# A nanobody against a YdhG-like domain

The starting design was a 112-residue nanobody, modelled against a patch of strands and loops on a bacterial YdhG-like domain-containing protein. All structures and binding effects described here were predicted by computation, and none was measured in an experiment.

Target sequence: MNNLTIKQDPRMEAKFQSYAEDIRANLLHLRSLIMEVAREEDSITSIEETLKWGEPSYLAKKGSTIRIDWKAKTPDQYAIYFKCTSKLVETFREVYGDIFQYENNRAILFKMGQKVPEKELKDCIHMALRYHELKHLPRLGIEK

Starting design: EVQLVESGGGLVQAGGSLRLSCVASGITISDHTIAWYRQPPGNERDWVATIEGDSLNYADSVKGRFTVSRDNAKNTLYLQMNSLEPEDTATYYCWDDDNAIWGQGTLVTVSS

Residues are numbered sequentially along each chain, not by an antibody scheme. The binder's Thr33 (CDR1), Trp47 (framework) and Thr50 (CDR2) gathered around target Trp53. In CDR2, Glu52 paired with target Arg67 and hydrogen-bonded to the backbone of target Cys84, while Ser55 hydrogen-bonded to target Arg106. In CDR3, Asp97 formed salt bridges with target Lys52 and Lys83, sharing the latter with Asp98.

Each step made one replacement in the template, the best design up to that point.

## CDR3 and the target's lysines

The Asp97→Lys mutant was predicted to bind less avidly than the template. The aspartate had bridged both target lysines and rested against target Trp53, whereas the mutant could not be placed reliably. A positive charge facing two others was probably repelled.

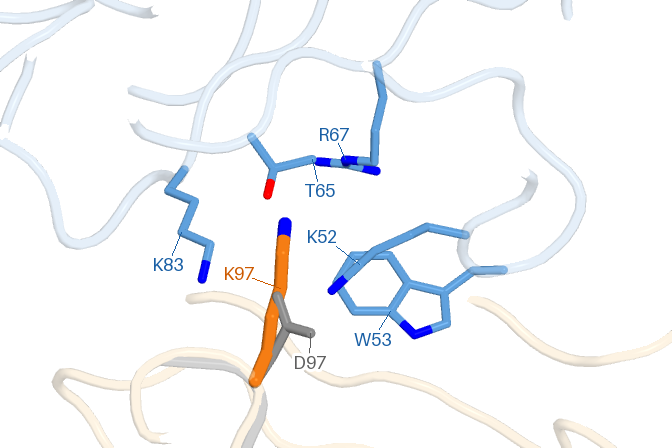
Asp97→Lys overlaid on the template's pose near target Lys52, Trp53 and Lys83, with the old side chain gray, the new one orange and target residues blue. Only one of the repeated predictions is pictured each time, with dashes for its possible hydrogen bonds; the discussion ignores those that don't recur across predictions.

Modelled binding under Asp98→Thr was impaired. Asp98 had paired with target Lys83, and with threonine no dependable pose emerged. A short, neutral, branched side chain may have been a poor match for this basic patch.

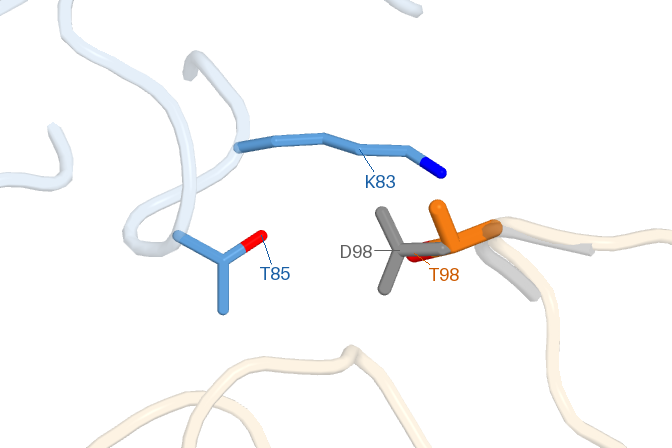
Asp98→Thr overlaid on the template's pose beside target Lys83 and Thr85.

The Asp98→Glu variant was expected to bind as well as the template. Glutamate traded the salt bridge to target Lys83 for a hydrogen bond and packing with target Thr85. Negative charge here perhaps mattered more than one particular pairing. The template kept Asp98.

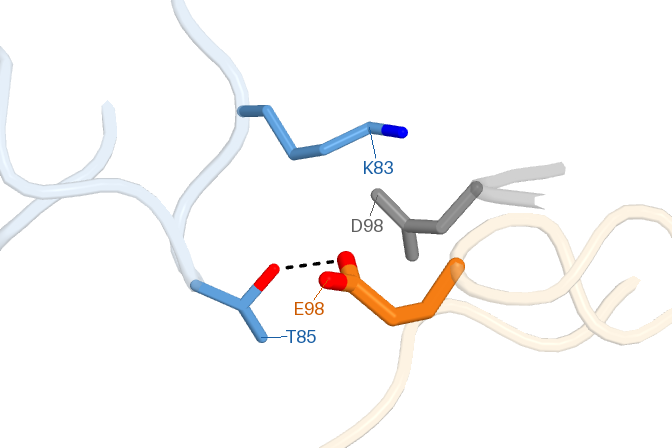
Asp98→Glu with target Lys83 and Thr85.

Asp97→Asn was expected to weaken binding. The amide had nearly the shape of aspartate but could not form its two salt bridges, and the pose became uncertain. This suggested that the lysines called for a charge, and that polarity alone was insufficient.

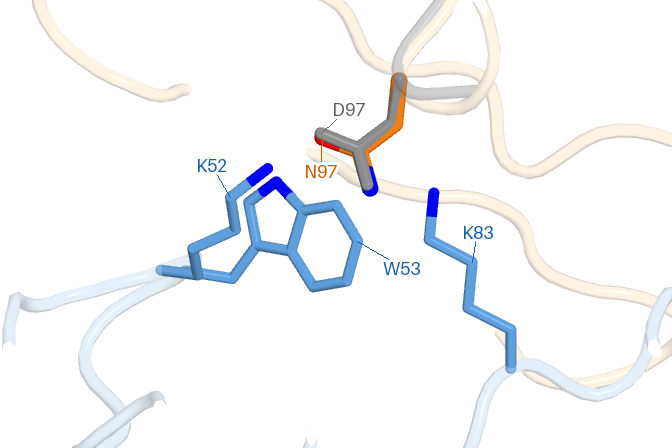
Asp97→Asn overlaid on the template's pose near target Lys52, Trp53 and Lys83.

## CDR2 and neighbouring CDR1

In the model, Asn57→Met appeared to leave the nanobody better at binding. Asparagine had only grazed target Glu55 and Lys71, whereas methionine lay against target Trp53. Its flexible, nonpolar chain plausibly covered more of the indole ring. This variant became the template.

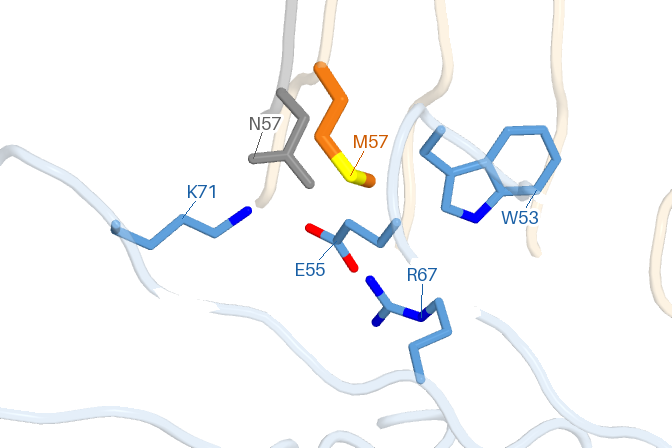
Asn57→Met with target Trp53, Glu55, Arg67 and Lys71.

The Glu52→His mutant was predicted to bind far less avidly than the new template. Glutamate had paired with target Arg67 and leaned on target Cys84, but the mutant found no convincing placement. A shorter, largely neutral side chain presumably could not stand in for the carboxylate.

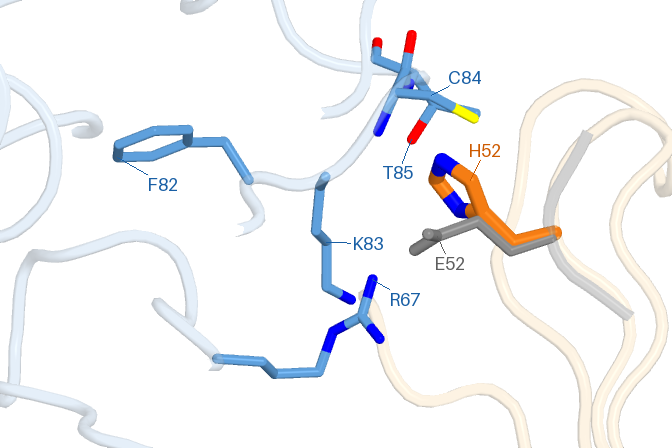
Glu52→His overlaid on the template's pose near target Arg67, Lys83 and Cys84.

Computed binding under Gly53→Ser was preserved. Glycine had brushed target Cys84, and serine brushed target Asn104 and Arg106 instead. Elsewhere, binder Tyr37 gained a hydrogen bond to target Trp53, and Glu52 gained packing and a salt bridge with Arg106. Binder Asp31 lost its backbone hydrogen bond to target Thr85, and Asp98 its bridge to Lys83. These changes apparently cancelled, and glycine stayed.

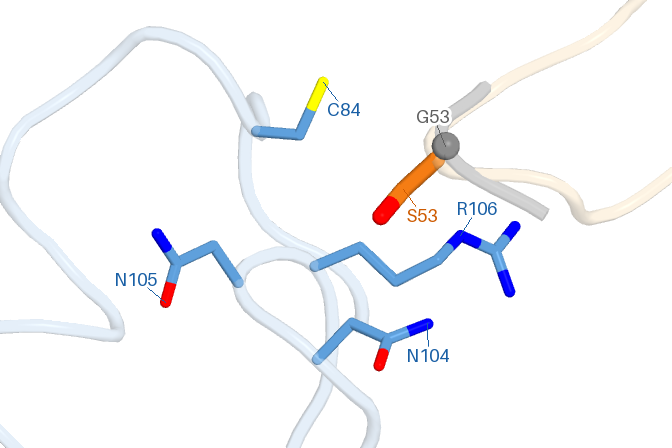
Gly53→Ser near target Cys84, Asn104 and Arg106, with the old binder overlaid on the new pose.

The Ser55→Thr variant was predicted to bind more tightly than the template, and it was carried forward. Both the template's serine and the new threonine made only glancing contact with target Arg106, although binder Glu52 now also rested against target Lys83. The contacts at position 55 itself did not explain the gain.

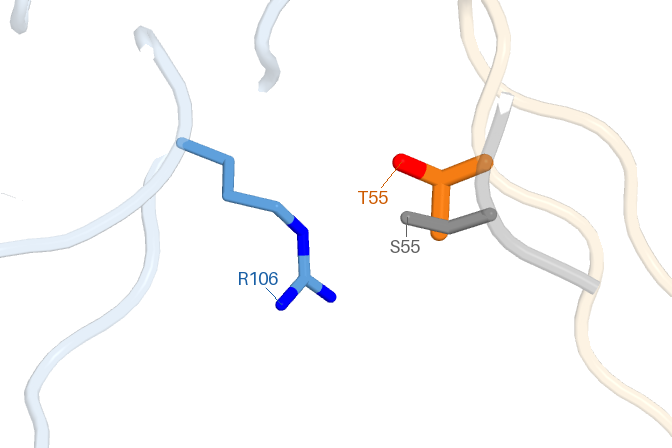
Ser55→Thr beside target Arg106.

Asp31→Arg was expected to weaken binding severely. The backbone of this CDR1 residue had hydrogen-bonded to target Thr85, which arginine scarcely reached. Losing that bond may have contributed, as may the charge reversal near a basic surface, but the contacts alone hardly accounted for so large an effect.

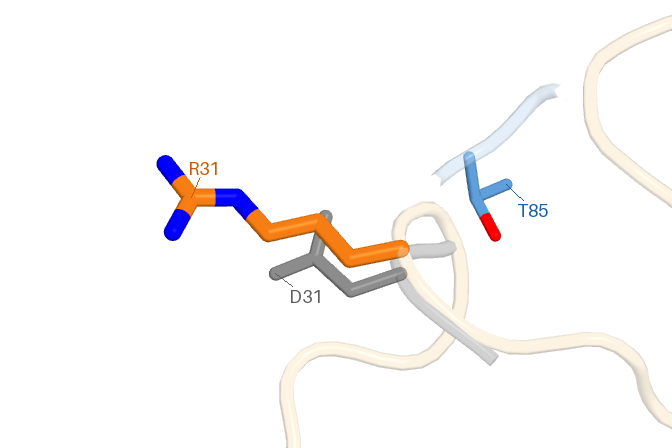
Asp31→Arg beside target Thr85.

In the model, Thr55→Trp appeared to make the nanobody a better binder. Where threonine had merely skimmed target Arg106, tryptophan spread across target Cys84, Asn104 and Arg106. An indole offers a broad face that suits arginine, and the added packing probably explained the gain. Trp55 joined Met57 in the template.

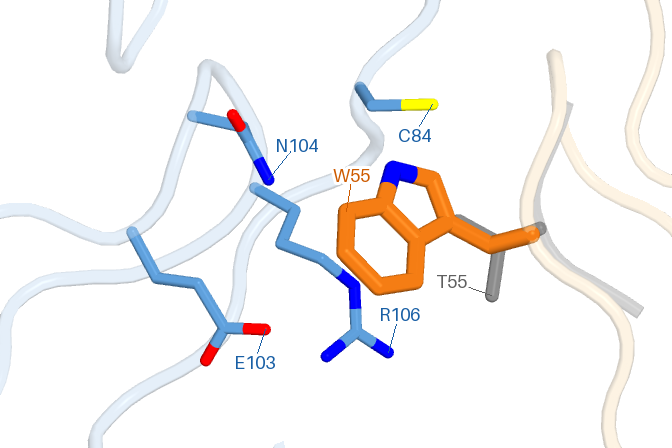
Thr55→Trp with target Cys84, Glu103, Asn104 and Arg106.

The Gly53→Ile mutant was predicted to bind much less avidly than this template. Glycine had lightly touched target Cys84 and Thr85, while isoleucine pressed against Cys84. Binder Thr50, Glu52 and Asp98 gained polar contacts with target Trp53, Arg67 and Thr85, respectively. However, binder Trp55 lost Cys84, and binder Ala35 and Tyr37 came away from target Trp53. Since serine had been tolerated in an earlier template, the likely trouble was bulk that shifted the binder, at a cost the new polar contacts did not repay.

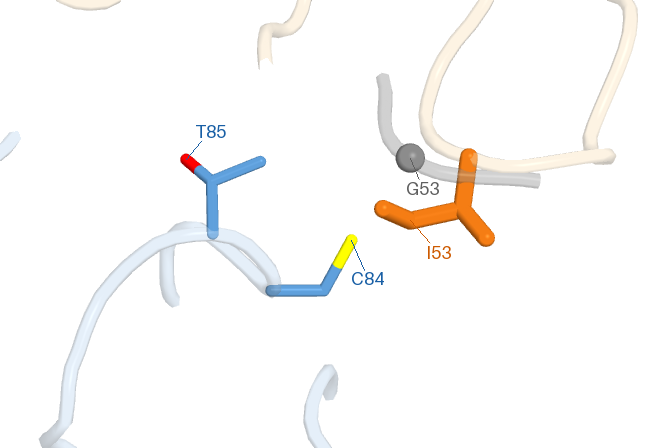
Gly53→Ile with target Cys84 and Thr85.

## Around the target's Trp53 and Cys84 loops

Predicted binding under Asp97→Glu was greatly impaired. Aspartate had fitted against target Lys52 and Trp53 while bridging both lysines, and glutamate gave no trustworthy pose. Because the charge was unchanged, one extra methylene seemed to be more than the site could accommodate.

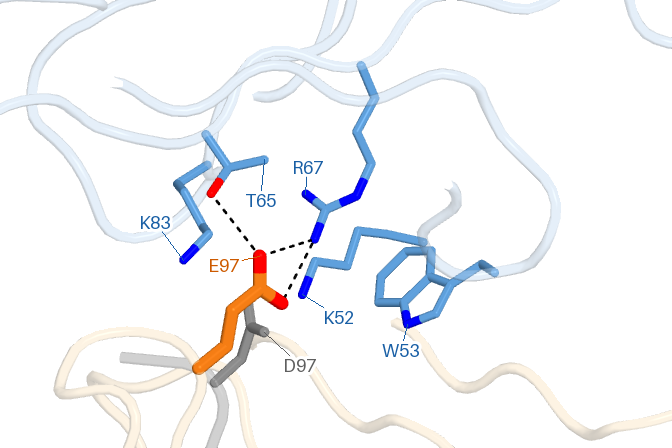
Asp97→Glu with target Lys52, Trp53, Thr65, Arg67 and Lys83.

The Thr33→Asn variant was expected to bind far less tightly than the template. Threonine had lain against target Trp53, and with asparagine the binder's position was uncertain. The polar amide was probably a poor substitute for threonine's methyl group beside the ring.

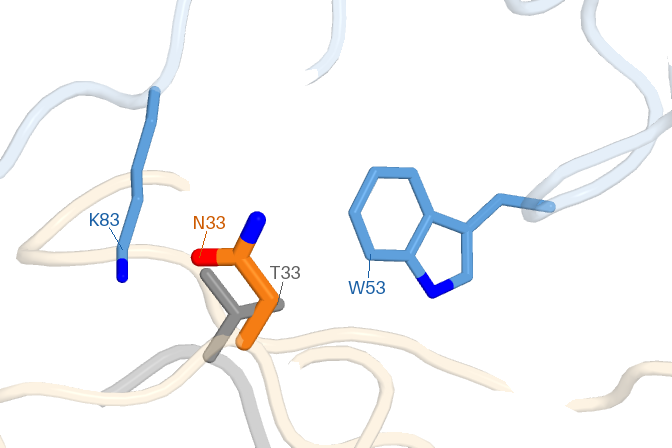
Thr33→Asn with target Trp53 and Lys83.

Trp55→Pro was expected to weaken binding sharply. Proline still met target Cys84 and Arg106 but no longer reached Asn104. Binder Glu52 lost its hydrogen bond to the Cys84 backbone, while gaining a salt bridge with target Arg67. Small residues had served here earlier, so proline's constraint on the backbone may have added to the cost of removing the indole.

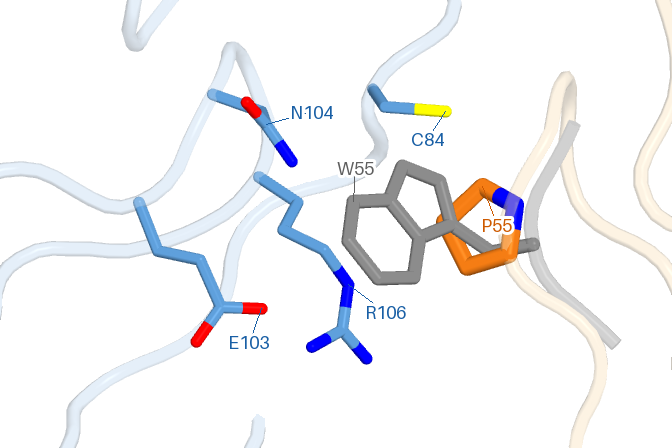
Trp55→Pro with target Cys84, Glu103, Asn104 and Arg106.

In the model, Thr50→Phe appeared to leave the nanobody worse at binding. Both residues contacted target Trp53, but with phenylalanine, binder Met57 lost that ring and binder Trp55 lost target Cys84 and Asn104. The larger side chain seemed to crowd an already occupied space and disturb the packing beyond it.

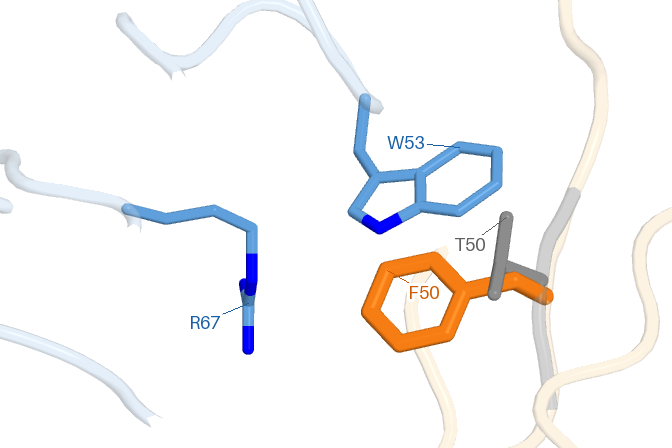
Thr50→Phe with target Trp53 and Arg67.

The Asp97→Tyr mutant was predicted to bind far less avidly than the template. A large neutral ring replaced the compact acid between target Lys52 and Lys83, and no reliable pose resulted. Together with the other replacements here, this pointed to a need for both negative charge and small size.

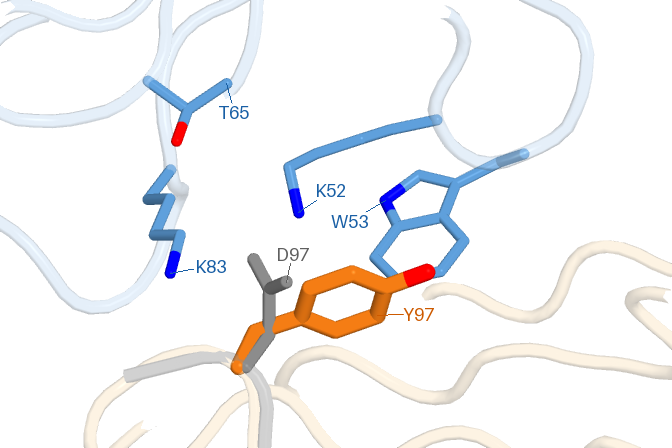
Asp97→Tyr overlaid on the template's pose near target Lys52, Trp53 and Lys83.

Modelled binding under Asp98→Glu, now made in the template carrying Trp55 and Met57, was preserved. This time glutamate retained the salt bridge to target Lys83 and also lay along that residue. The position appeared to accept either acid, and Asp98 remained.

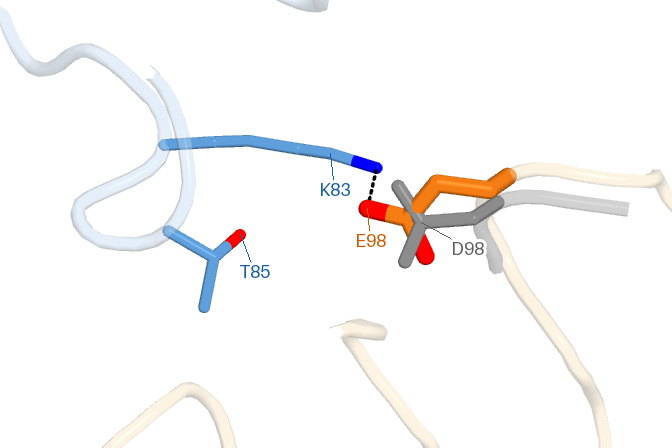
Asp98→Glu in the later template, with target Lys83 and Thr85.

## The interface as a whole

The best design was Ser55→Trp/Asn57→Met, reached by way of Thr55. It was predicted to bind far better than the starting design, and its interface was modelled with confidence.

Final design: EVQLVESGGGLVQAGGSLRLSCVASGITISDHTIAWYRQPPGNERDWVATIEGDWLMYADSVKGRFTVSRDNAKNTLYLQMNSLEPEDTATYYCWDDDNAIWGQGTLVTVSS

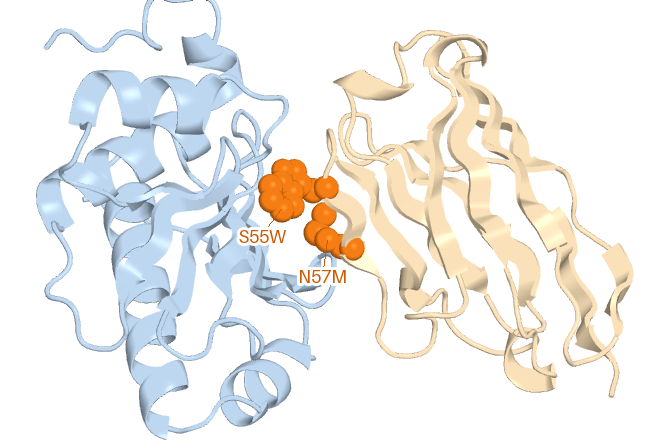
The final complex, with the target pale blue, the binder pale orange and the replaced side chains, Trp55 and Met57, as orange spheres.

The predictions favored a binder that enclosed target Trp53, using compact side chains at Thr33, Ala35 and Thr50, the framework aromatics Tyr37 and Trp47, and a flexible nonpolar residue such as Met57. They also favored a broad aromatic at position 55, lying over target Cys84, Asn104 and Arg106. Acids completed the fit: Glu52 against target Lys83 and Cys84, specifically aspartate at 97 between the target's lysines, and either aspartate or glutamate at 98.

The changes to avoid were neutral or positive residues in place of those acids, a longer acid at 97, arginine at 31, asparagine at 33 and proline at 55. Binder positions 50 and 53 were best kept small, since added bulk there came with a loss of packing elsewhere.